Side-chain replacements in a minibinder against the Cdc24 DH domain

The target was the DH domain of cell division control protein 24 (Cdc24) from Saccharomyces cerevisiae.

Target sequence: EYVKIIKEFVATERKYVHDLEILDKYRQQLLDSNLITSEELYMLFPNLGDAIDFQRRFLISLEINALVEPSKQRIGALFMHSKHFFKLYEPWSIGQNAAIEFLSSTLHKMRVDESQRFIINNKLELQSFLYKPVQRLCRYPLLVKELLAESSDDNNTKELEAALDISKNIARSINEN

Starting binder: LEEQLAQARDLLVKQSAYERELRGQIRSIEGNGEKAPDPLVSYLRMVIDEYNDIKEFEKELERMIAERRRSQ

All structures and binding effects here were computed, and would need experiments to confirm them.

We begin with E50Q, in the binder's second helix, where E50 hydrogen-bonded to target S61 and lay against I64. Predicted affinity fell sharply relative to the parent sequence, meaning the best design so far, here the starting one. The variant had no reliable bound position. Glutamine is nearly the same shape as glutamate, so the charged carboxylate itself probably mattered.

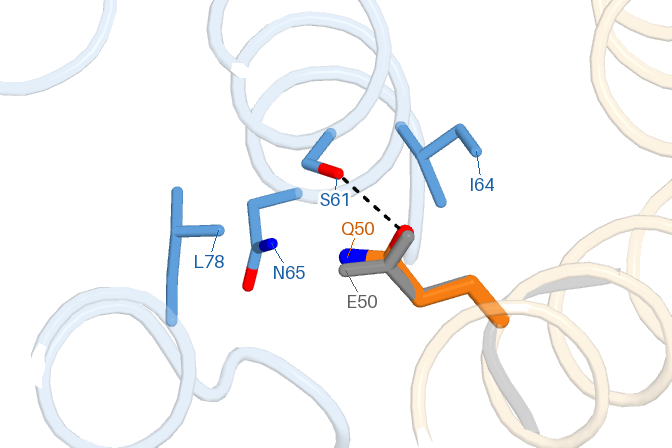
E50Q, with the old side chain in gray, the new one in orange, and target S61, I64, N65 and L78 in blue. The close-ups each come from a single predicted structure, whose polar contacts are dashed; a bond that most other predictions lack is treated as absent in the text.

P39Y replaced a proline, earlier in that helix, that touched target H84. Versus the parent sequence, this variant was predicted to be the stronger binder, and it was carried forward. The tyrosine reached both H84 and F85, suggesting that its broad ring covered more of this aromatic patch.

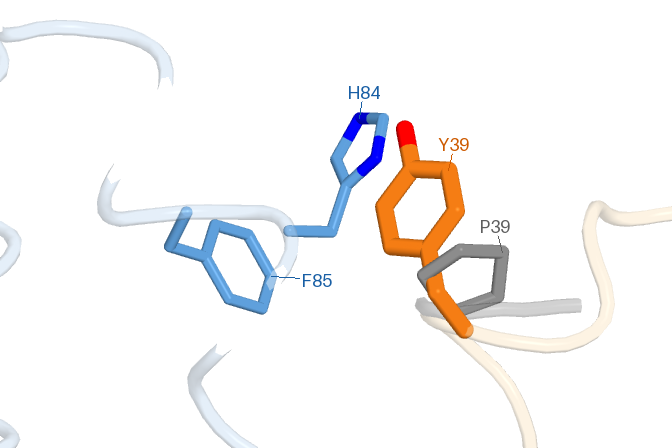
P39Y beside target H84 and F85.

F57K changed a second-helix phenylalanine that rested on target L67. Following this replacement, the binder was expected to hold the target more tightly, and it became the parent sequence. Lysine kept the L67 contact and added a salt bridge to target E69. That pairing may have outweighed the like charge of binder E60 near E69 and a lost hydrogen bond between binder Y43 and target R57.

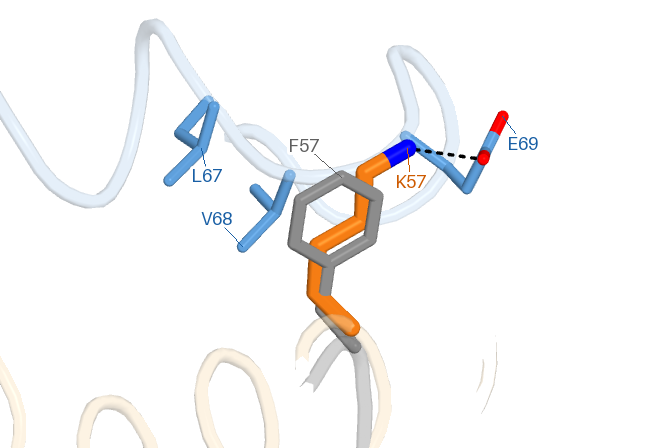
F57K beside target L67, V68 and E69.

D49R reversed the charge at a second-helix position with no steady target contact. Afterward, the modelled binder bound about as strongly as before, and D49 stayed. The arginine sat near target R74, but any repulsion apparently cost little.

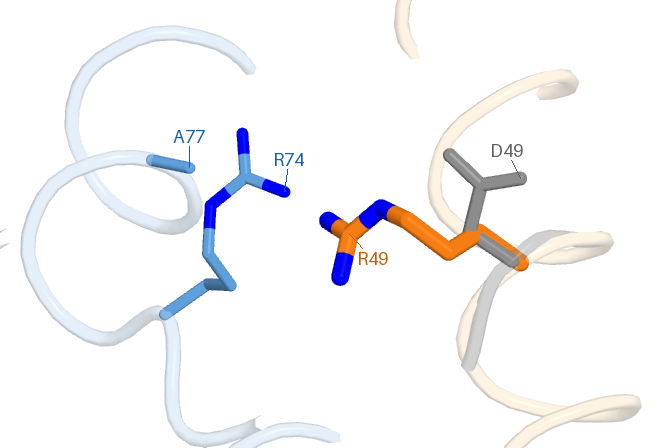
D49R with target R74 and A77.

In the first helix, L11Y replaced a leucine nestled against target E63 and I64. Computed affinity dropped far below that of the parent sequence. No convincing complex emerged, perhaps because tyrosine was too bulky for the space leucine had filled.

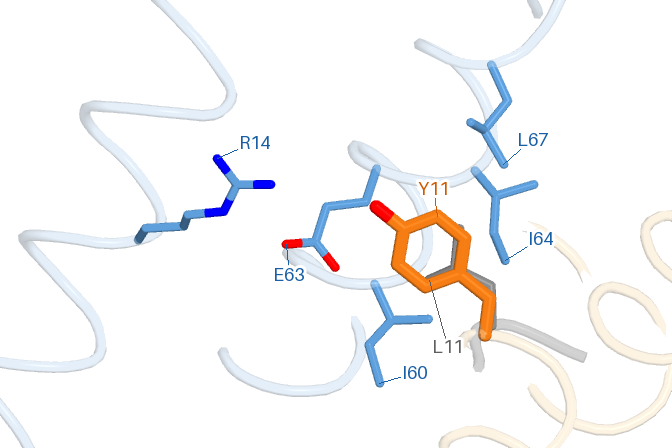
L11Y among target R14, I60, E63, I64 and L67.

M46L altered a second-helix methionine lying on target L78 and H81. Against the parent sequence, this variant was predicted to be about an equally good binder, and it was not kept. Leucine met the same two residues, so either hydrophobic side chain seemed to serve. Elsewhere, binder S42 gained a backbone hydrogen bond with H81, while binder D53 stopped packing against target K72.

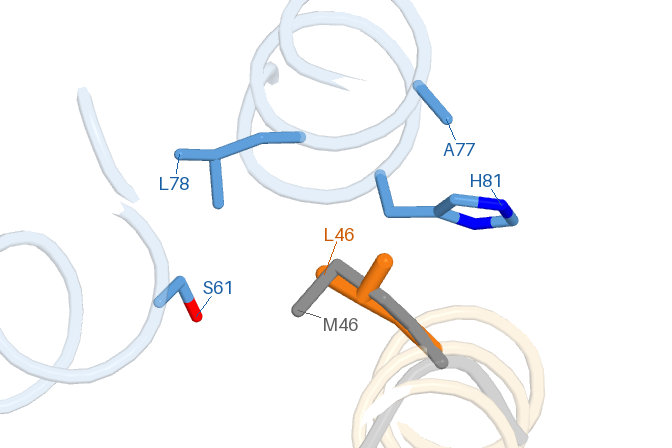
M46L with target S61, A77, L78 and H81.

E50W put tryptophan in place of the glutamate bonded to target S61. With this replacement, the binder was expected to bind less tightly. The ring touched target S61, I64, R74 and L78, but the hydrogen bond was gone. Broader packing apparently did not make up for the carboxylate.

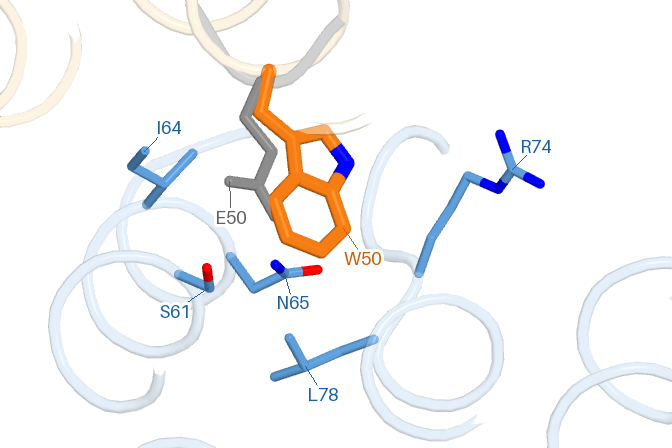
E50W among target S61, I64, N65, R74 and L78.

K14M replaced a first-helix lysine that leaned on target I60. Following this change, the binder bound far more weakly in the prediction. It also sat differently on the target, with M14 against target R74 and A77. The lysine's charge may have helped favor the original arrangement.

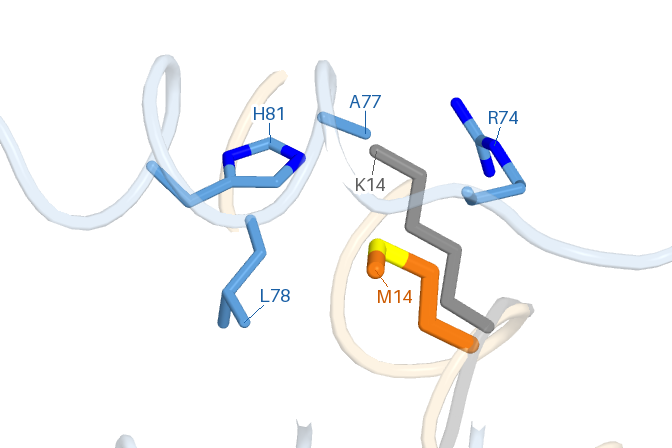
K14M with target R74, A77, L78 and H81, the parent binder overlaid on the variant.

The next variant combined L11H and E21Q in the first helix, where L11 touched target E63 and I64, and E21 formed a salt bridge with target R57. Predicted affinity decreased relative to the parent sequence. H11 kept both neighbors and hydrogen-bonded to E63, Q21 made no lasting contact, and binder Y18 gained a hydrogen bond to R57. The cost could have come from a more polar position 11, the missing salt bridge, or both.

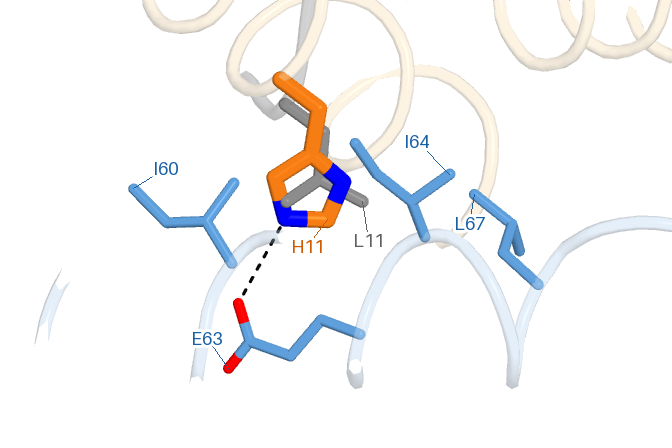
L11H beside target I60, E63, I64 and L67.

Y43I removed a second-helix ring that lay against target H81 and F85. Compared with the parent sequence, the variant was modelled as a similarly good binder, and Y43 stayed. Isoleucine reached both residues, so the ring seemed dispensable. Binder Q15 also picked up target I60, and binder S42 gained a backbone hydrogen bond with H81.

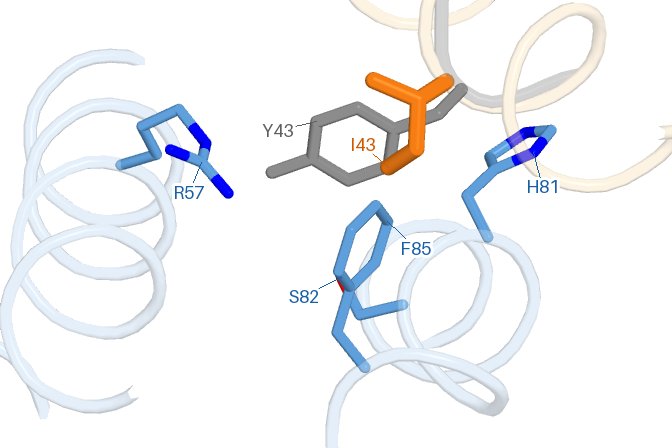
Y43I with target R57, H81, S82 and F85.

Y18R changed the first-helix tyrosine resting on target R57. The resulting binder was expected to bind about as tightly as the parent sequence, and was not adopted. Arginine kept that contact and hydrogen-bonded to the R57 backbone and to target S61. Bringing two positive side chains together may have offset those bonds.

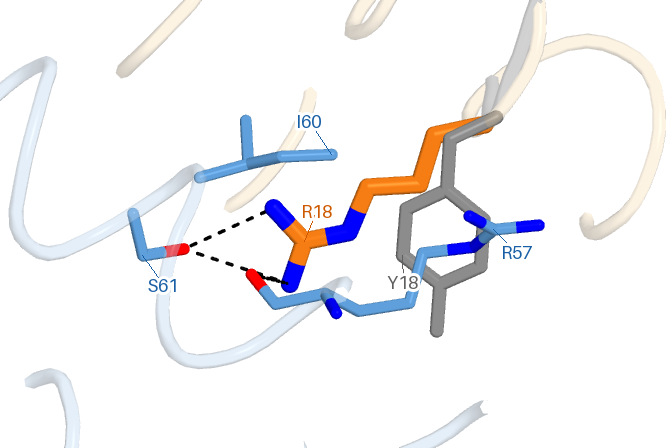
Y18R beside target R57, I60 and S61.

Y43A cut the tyrosine touching target H81 and F85 down to a methyl group. Following this replacement, the modelled binder bound about as strongly as before, and the parent sequence stood. Alanine touched only F85, while binder Q15 again reached target I60. Together with Y43I, this suggested that bulk at position 43 contributed little.

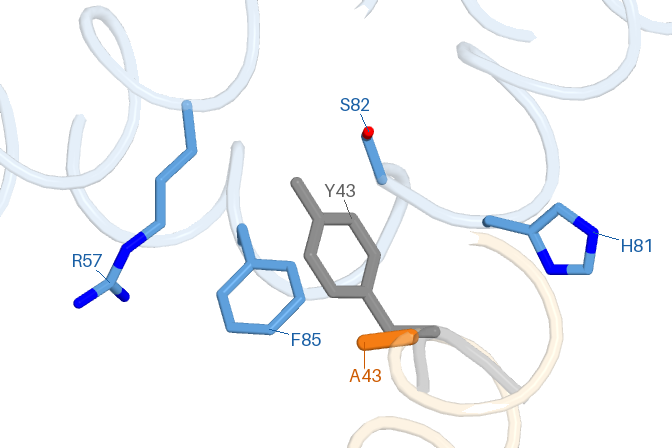
Y43A with target R57, H81, S82 and F85.

Next door, S42N replaced a serine hydrogen-bonded to target H81. Computed affinity roughly matched that of the parent sequence, and serine was retained. Asparagine only grazed H81, so the serine's bond was probably a minor contributor.

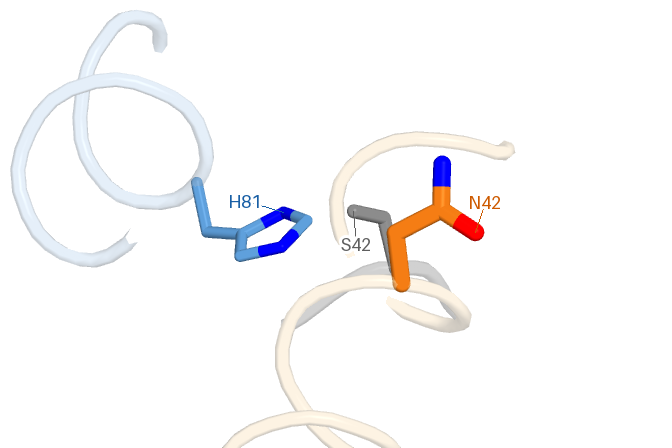
S42N beside target H81.

Q15V shortened a first-helix side chain that met target I64. Versus the parent sequence, the variant was predicted to bind about equally well, and it was not carried forward. Valine still touched I64, suggesting that this contact did not need glutamine's amide.

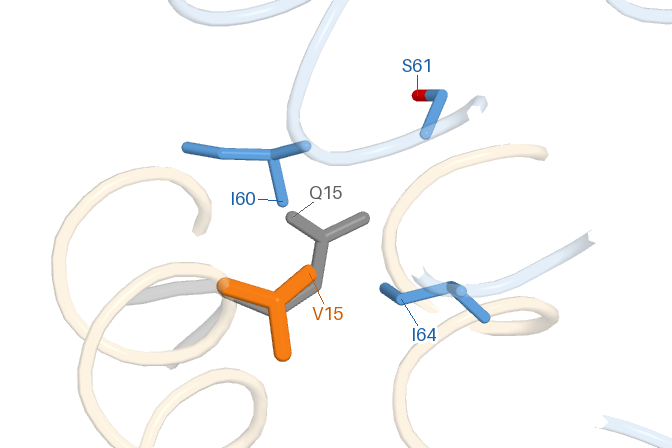
Q15V with target I60, S61 and I64.

Q15F put phenylalanine in place of that same glutamine beside target I64. After this replacement, the binder was expected to bind far less tightly. It could not be placed on the target with confidence. Since valine had been tolerated, the likely difficulty was the size and rigidity of the ring.

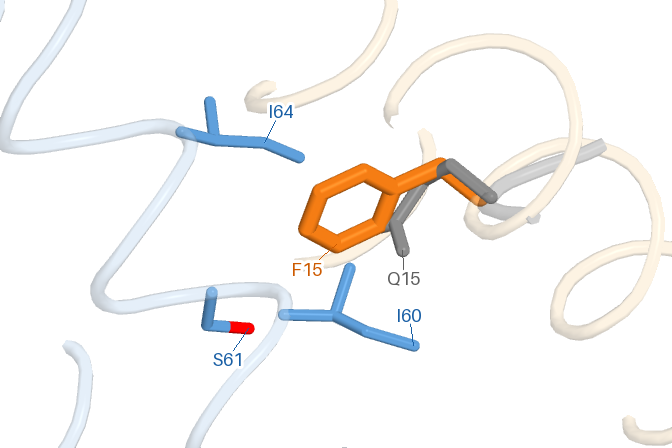
Q15F with target I60, S61 and I64, the variant overlaid on the parent binder.

E50L and K57Q came together in the second helix. E50 had contacted target S61 and I64, while K57 had touched target L67 and paired with E69. With both replacements, the modelled binder bound much more weakly. L50 kept the packing without the hydrogen bond, and Q57 touched only target V68. Binder D53 lost its packing on target K72, and binder E56 its salt bridge there, though binder E60 no longer sat near E69. Losing E50 might have sufficed, but the two effects could not be separated.

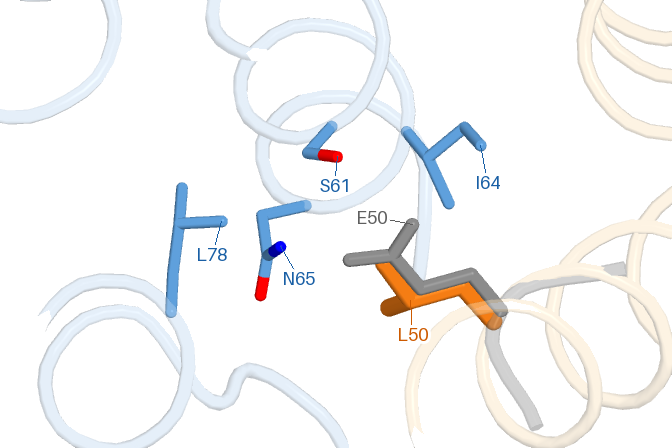
E50L among target S61, I64, N65 and L78.

E50V, on its own, exchanged the glutamate at target S61 and I64 for a small branched side chain. Predicted affinity decreased steeply relative to the parent sequence. No dependable binding arrangement was found, which again pointed to a role for the carboxylate.

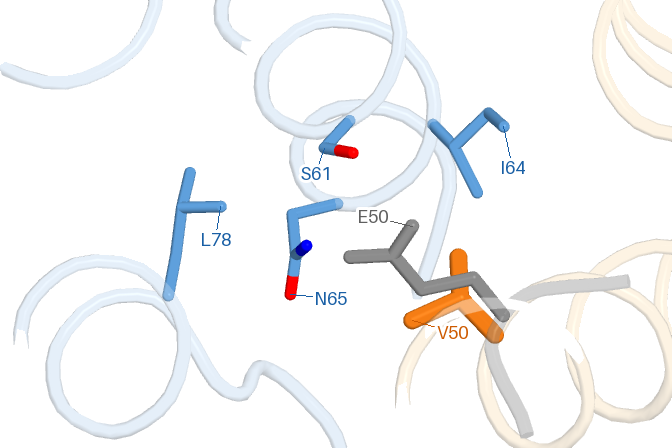
E50V among target S61, I64, N65 and L78.

L22D and D53L changed one residue in each helix. Binder L22 had no consistent target contact, while binder D53 lay against target K72 and formed a salt bridge with it. Versus the parent sequence, this variant was predicted to be the stronger binder, and both replacements were kept. D22 formed a salt bridge with target R57, and L53 stayed against K72 without the charge pair. Binder L40 also reached target F85, and binder S42 gained a backbone hydrogen bond with target H81. The new salt bridge or leucine's fit along the lysine's carbon chain may have helped, but neither replacement was tested alone.

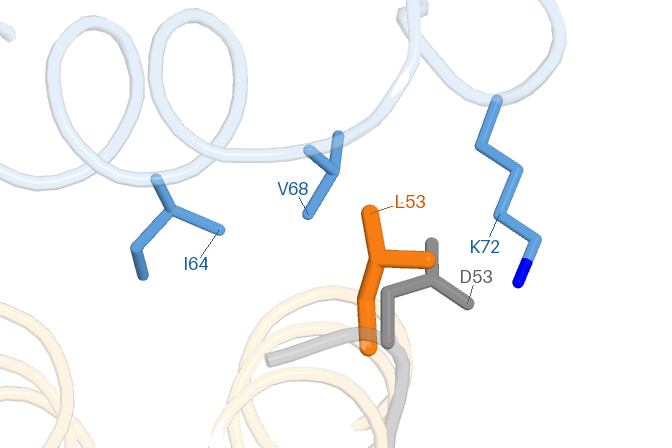
D53L beside target I64, V68 and K72.

That variant was the best overall, carrying L22D, P39Y, D53L and F57K, and its predicted binding was far better than that of the starting design.

Final binder: LEEQLAQARDLLVKQSAYEREDRGQIRSIEGNGEKAPDYLVSYLRMVIDEYNLIKEKEKELERMIAERRRSQ

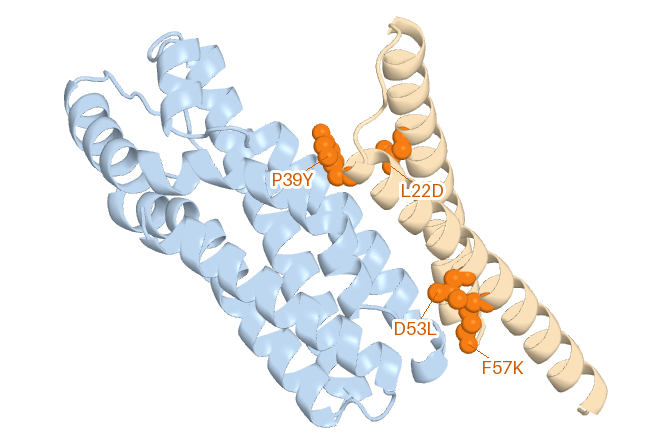
The whole final complex, with the target in pale blue, the binder in pale orange, and side chains that differ from the start as orange spheres.

So what did this target want from a binder? Around target I60, S61 and I64, the predictions favored glutamate at binder position 50, leucine at 11, lysine at 14, and a modest side chain such as glutamine or valine at 15. Farther out, they favored tyrosine at 39 against target H84 and F85, and lysine at 57 against target L67, although its salt bridge to E69 was absent from the final model. They also favored aspartate at 22, joining binder E21 at target R57, in combination with leucine at 53 against target K72.

Binder positions 18, 42, 43, 46 and 49 tolerated the replacements tried, without predicted gain. The predictions argued against tyrosine at 11, phenylalanine at 15, methionine at 14, the pairing of L11H with E21Q and, most consistently, giving up the glutamate at 50, even for a side chain that touched more of the target.